A histidine stands out among the many nonpolar side chains of this site on a HIT domain-containing protein from Acetatifactor, the target of a 72-residue helical minibinder. All structures and shifts in binding described here are computed, not measured.

Target sequence: MKALKRAIMKVARSRIGGVLASFCVRRCLCLLPVKVEASSAEFVMMRHPQPIARWHAVIVPRRRFPDVEALLQDERAWAAFAAFAEAHVDFREVSMCCNFGARQEVKQVHFHVLSREALAEKADEETESFEMEGRKACFSSRGNAYMDAADLACAAFVRKAFSEEKSRRPGGFSLIWRLGQWG

Starting binder: PSESEDEDEADFRQALKDDVENLAHDPGADPEEVAMLMSMTFKQLLAFLFMIMMFQSDGLMKNLRKAFGLDN

That histidine, the target's His110, meets the end of binder helix 3. Binder helices 1 to 3 lie against the target's N-terminal helices, while helix 4 reaches its strands and loops. Each round tests a change to the incumbent, the best binder so far.

Asn63Ser, in helix 4, is predicted to be neutral and is set aside. Asparagine rests against the target's Arg103 and hydrogen-bonds to its backbone, whereas serine hardly reaches it. The bond seems dispensable in this setting.

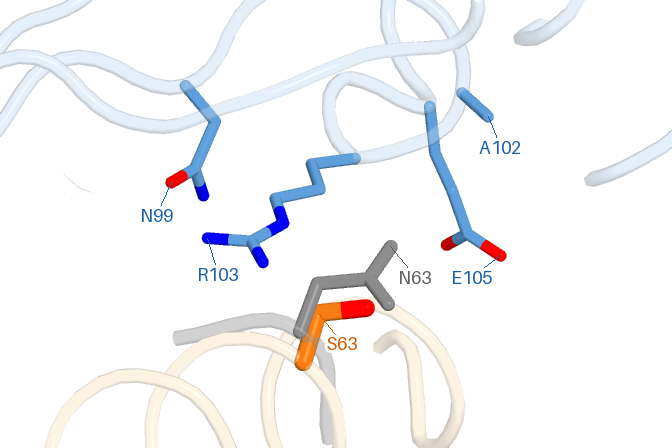
Asn63Ser beside target Asn99, Arg103 and Glu105, with the old side chain gray, the new one orange and target residues blue. Throughout, dashed lines are the polar contacts of just the one model drawn; the text follows the consensus of the predictions, so the two can differ.

Leu60Asp, also in helix 4, gives a better predicted binder and becomes the incumbent. Leucine offers only a backbone hydrogen bond to target Glu105. Aspartate lies against that residue and hydrogen-bonds to its backbone and to target His110. These bonds apparently outweigh the cost of bringing like charges together.

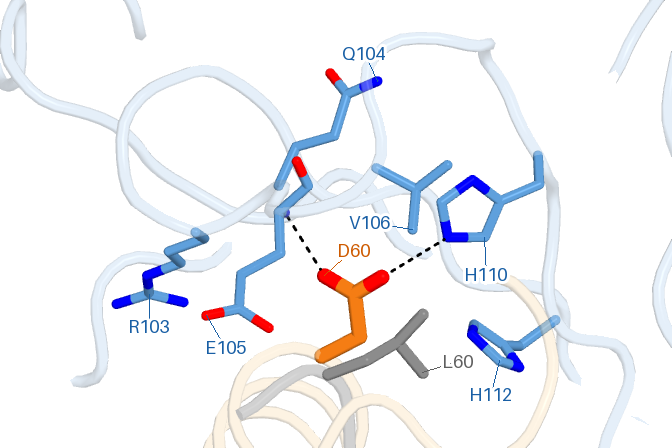
Leu60Asp with target Glu105, Val106, His110 and His112.

Phe68Met, at the end of helix 4, leaves predicted affinity about level, so phenylalanine stays. Methionine loses target Ser95 but preserves the packing with Cys97, Leu114, Ala118 and Leu119 and the backbone bond to Ala120. The pocket seems not to require an aromatic ring.

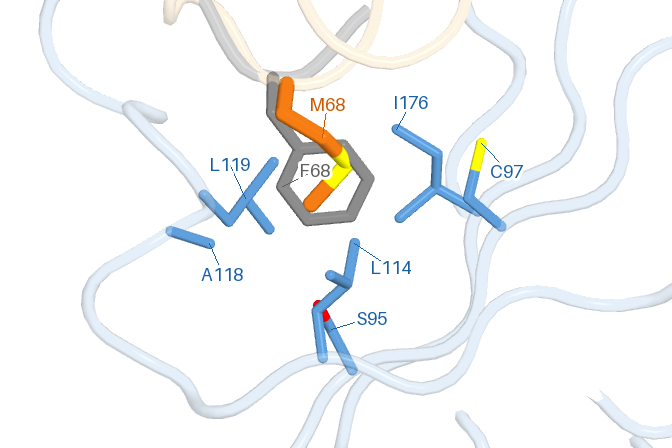
Phe68Met among target Ser95, Cys97, Leu114, Ala118 and Leu119.

Asn63Ser, tried again with Asp60 present, is a predicted gain and is kept. Serine now retains asparagine's contacts with target Arg103. The binder's Asp60 gains a bond to the backbone of target Val106 and escapes the charge of Glu105, while binder Lys66 and Ala67 add contacts with target Arg103 and Arg142, respectively. The smaller side chain may let this helix settle more closely, a benefit that depends on its neighbors.

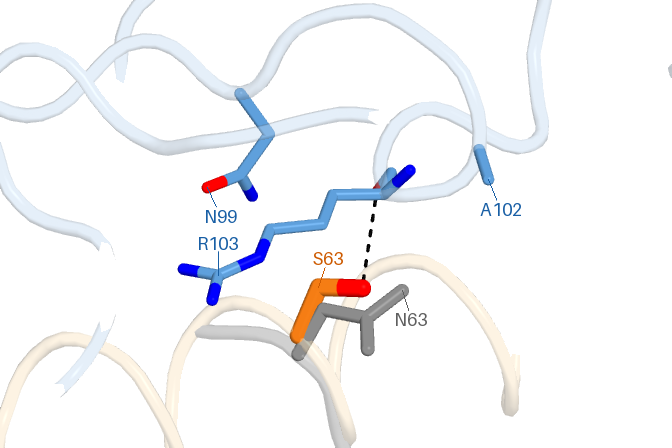
Asn63Ser with target Asn99, Ala102 and Arg103.

Phe50Met, midway along helix 3, is predicted to impair binding and is dropped. The ring spans the target's Ala21, Cys24, Val25, Leu32 and Met46, but methionine misses Val25 and Met46. A slender, flexible chain probably underfills this broad hollow.

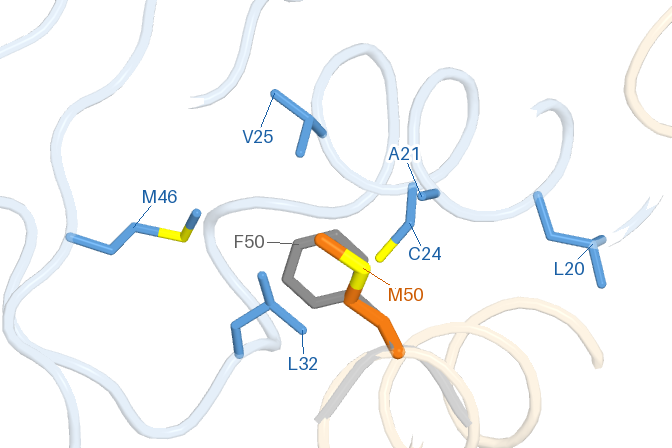
Phe50Met among target Ala21, Cys24, Val25, Leu32 and Met46.

A turn further on, Met53Tyr makes a poorer predicted binder, and methionine remains. Both side chains touch target Ala12, Gly17 and Val106, with tyrosine trading Ala21 for Met9 and Leu20. Elsewhere, binder Phe12 loses target Phe23 and binder Leu46 loses target Cys28, so the rigid ring may disturb the surrounding fit.

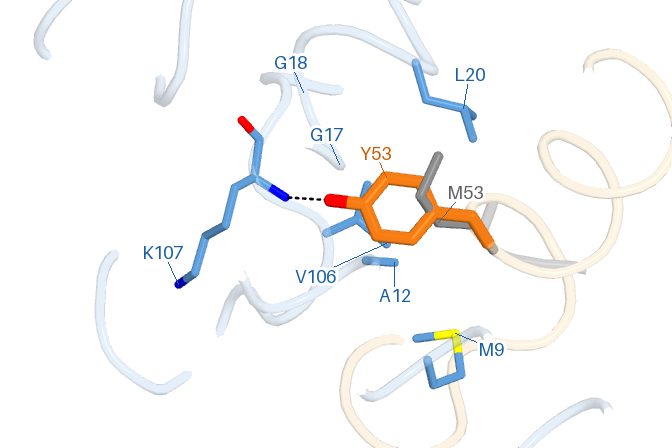
Met53Tyr near target Met9, Ala12, Gly17, Leu20 and Val106.

Gly69Pro, in the loop after helix 4, brings a large predicted loss and is rejected. Proline presses against target Ala120 and Arg142, which glycine only grazes. However, binder Asp60 loses its bond to target Val106, and binder Leu64 parts from target Leu114. Proline's restricted backbone plausibly pulls the preceding helix out of position.

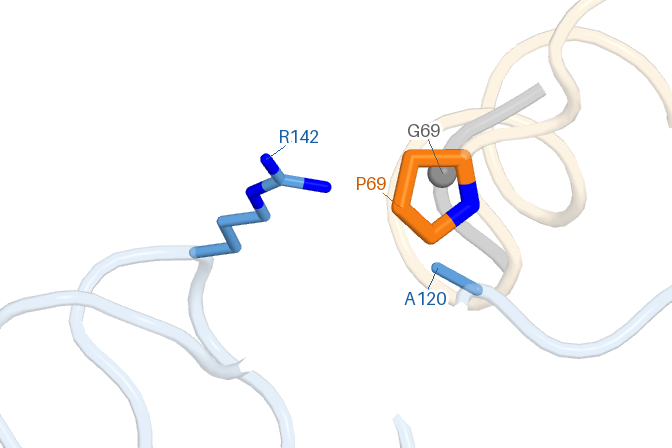
Gly69Pro beside target Ala120 and Arg142.

With Phe12Leu, in helix 1, predicted affinity is much higher, and the variant takes over as incumbent. Phenylalanine at this stage contacts target Val19 and Phe23; leucine holds both and adds Leu20. A branched aliphatic chain may nest better against this helical face, though so modest a difference in contacts hardly explains the size of the effect.

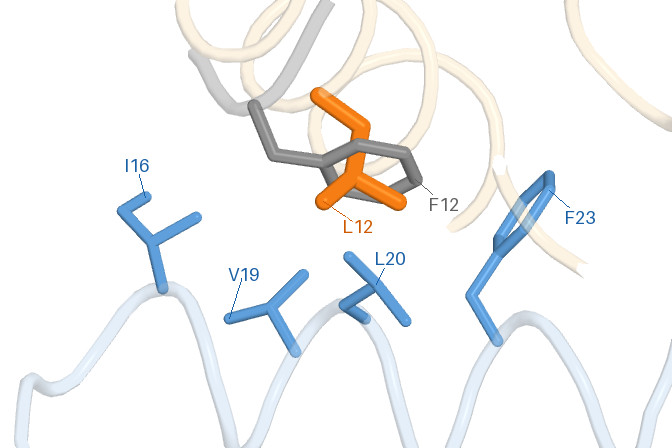
Phe12Leu against target Ile16, Val19, Leu20 and Phe23.

Asp19Leu, further along helix 1, is predicted to improve binding and is carried forward. Aspartate merely brushes target Val11, whereas leucine sits against target Ala7, which binder Leu23 now reaches too. The likely advantage is that a nonpolar group replaces a charge facing a hydrophobic surface.

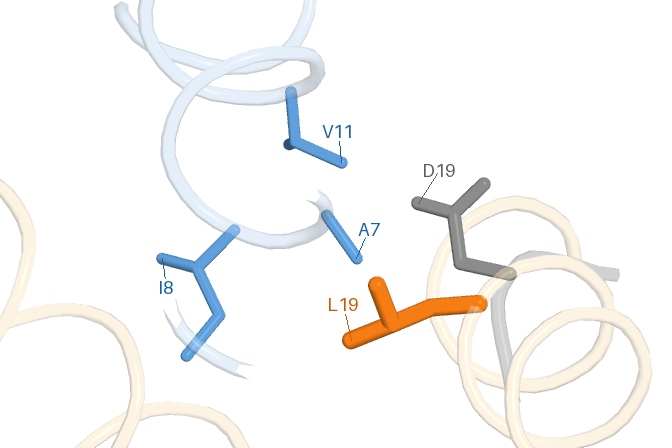
Asp19Leu with target Ala7, Ile8 and Val11.

Asp11Ala, in the same helix, makes little predicted difference and is not adopted. A salt bridge to target Arg15 gives way to a glancing touch on Ile16. Such bridges often contribute little when water competes for both charges, as may happen here.

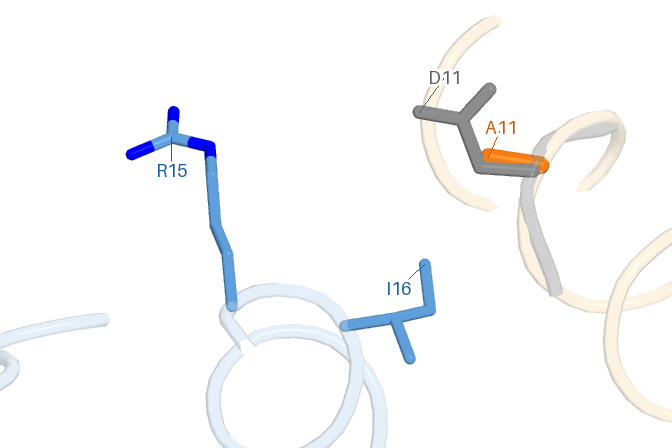
Asp11Ala beside target Arg15 and Ile16.

Leu12His is predicted to be deleterious, so helix 1 keeps its leucine. In the incumbent, leucine covers target Ile16, Val19, Leu20 and Phe23; histidine reaches only Leu20 and Phe23. Salt bridges from binder Asp8 and Asp11 also disappear. Taken with the phenylalanine result, this suggests that the patch prefers an aliphatic chain to a flat ring, polar or otherwise.

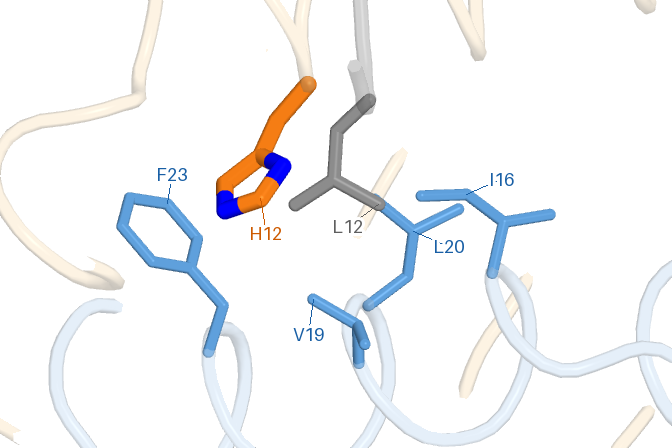
Leu12His against target Ile16, Val19, Leu20 and Phe23.

Near the start of helix 1, Glu5Asp yields a comparable predicted binder, and the incumbent stands. Either acid touches target Phe23 and pairs with Arg26 and Arg27, so side-chain length appears to matter little.

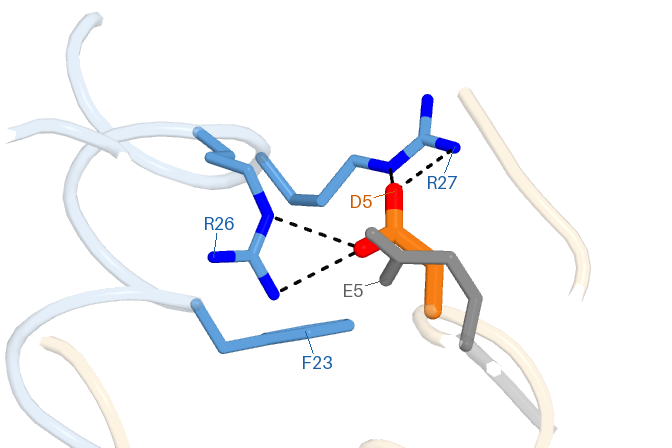
Glu5Asp with target Phe23, Arg26 and Arg27.

Leu46Ala, in helix 3, is predicted to be beneficial and is retained. Leucine contacts target Leu20, Phe23 and Cys28, and alanine only Phe23. Binder Lys43 now also meets Phe23, and binder Asp8 exchanges its bridge to target Arg26 for bridges to Arg15 and Arg64, although binder Glu5 loses contacts. Removing bulk may allow helices 1 and 3 to seat differently, since the local loss of packing cannot itself explain the result.

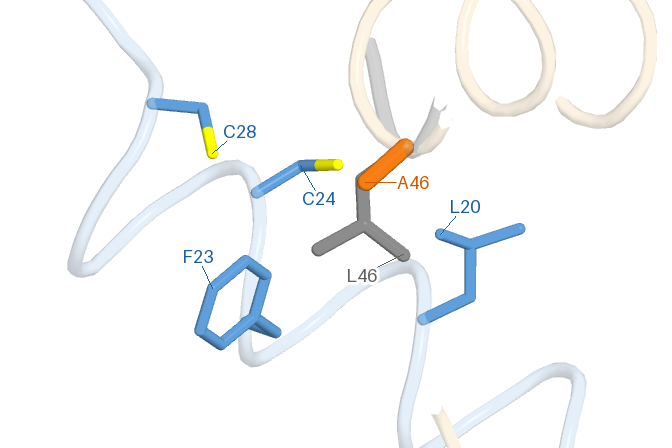
Leu46Ala among target Leu20, Phe23, Cys24 and Cys28.

Phe48Asn, also in helix 3, is neither a predicted gain nor a loss, and goes no further. The ring leans on target Leu4, while asparagine finds no lasting partner. Binder Glu33 picks up contact with Leu4, perhaps compensating.

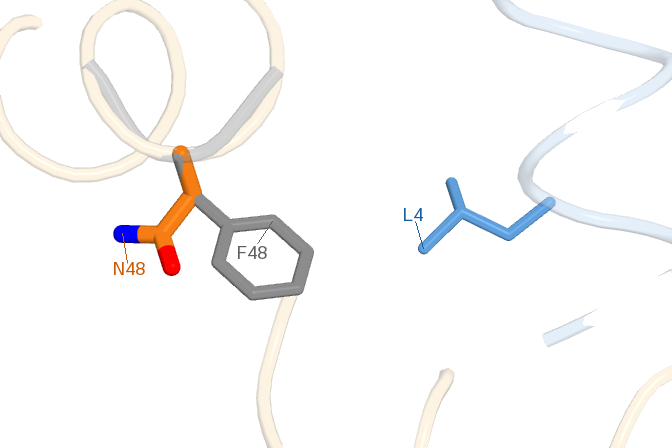
Phe48Asn beside target Leu4.

Gln56Met, at the end of helix 3, leaves predicted binding essentially unchanged, and glutamine stays. Both residues hydrogen-bond to target Lys5 through their backbone, which probably explains the indifference to the side chain.

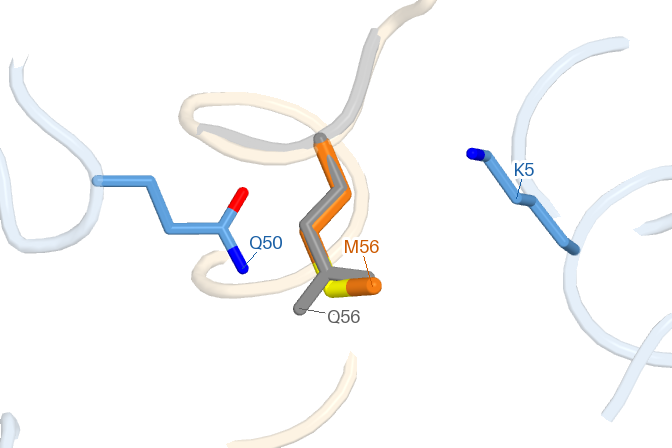
Gln56Met near target Lys5 and Gln50.

With Leu64Met, in helix 4, predicted affinity is much the same, and the incumbent holds. Leucine touches target Ile52, Cys97, His112 and Leu114, while methionine keeps only Cys97 and His112. The contacts do not show why this thinner packing is tolerated.

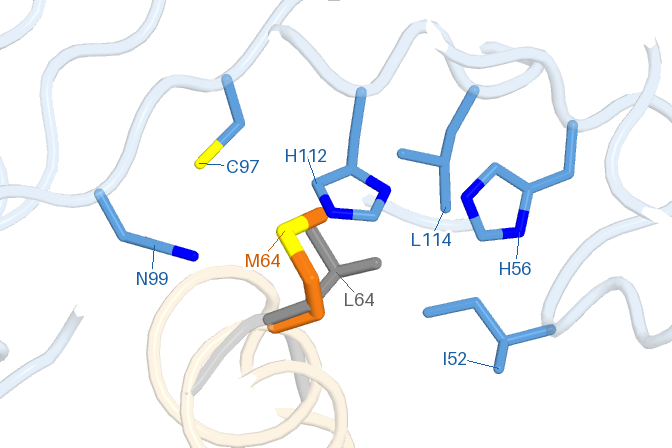
Leu64Met among target Ile52, Cys97, His112 and Leu114.

Gly59Asn, early in helix 4, is predicted to be neutral and is left out. Glycine bonds to target Glu105 through its backbone, whereas asparagine uses its side chain and also lies against the glutamate. Binder Asp60 meanwhile loses its hold on target Val106, so the effects may cancel.

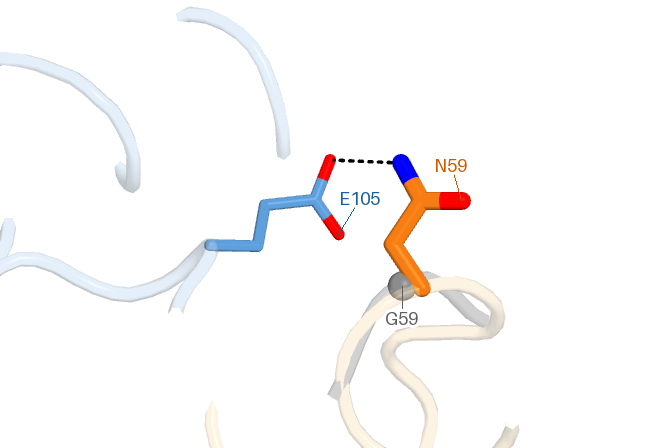
Gly59Asn beside target Glu105.

The best design overall carries Phe12Leu/Asp19Leu/Leu46Ala/Leu60Asp/Asn63Ser and is a far better predicted binder than the start.

Final binder: PSESEDEDEADLRQALKDLVENLAHDPGADPEEVAMLMSMTFKQLAAFLFMIMMFQSDGDMKSLRKAFGLDN

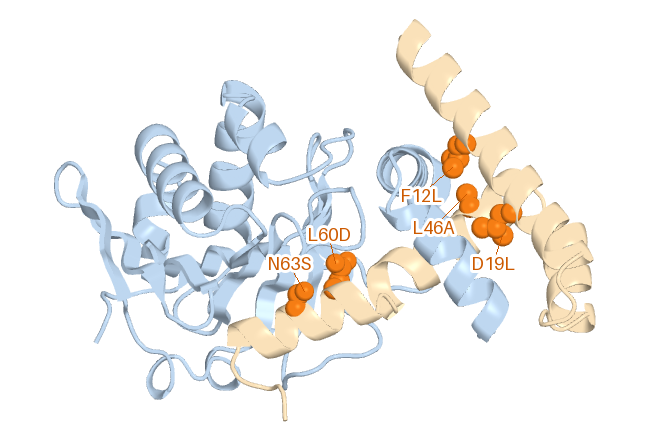
The final complex, with the target pale blue, the binder pale orange and the side chains that differ from the start as orange spheres.

Against this target's N-terminal helices, the predictions favor nonpolar side chains of well-matched size: leucine at binder position 12 for target Val19, Leu20 and Phe23, leucine at 19 for target Ala7 and Ile8, and a small alanine at 46. In the center of the interface they favor a broad phenylalanine at 50 and a flexible methionine at 53. The target loop from Arg103 to His110 is best served by short hydrogen-bonding groups, namely aspartate at binder position 60 and, alongside it, serine at 63.

Hydrophobic residues at binder positions 64 and 68 cover the target's strands, and methionine is tolerated at either. The changes tried at 5, 11, 48, 56 and 59 have little predicted effect. The predictions argue against a ring at 12, an acid at 19, leucine's bulk at 46, a thinner chain at 50, tyrosine at 53 and, especially, proline in place of the glycine at 69.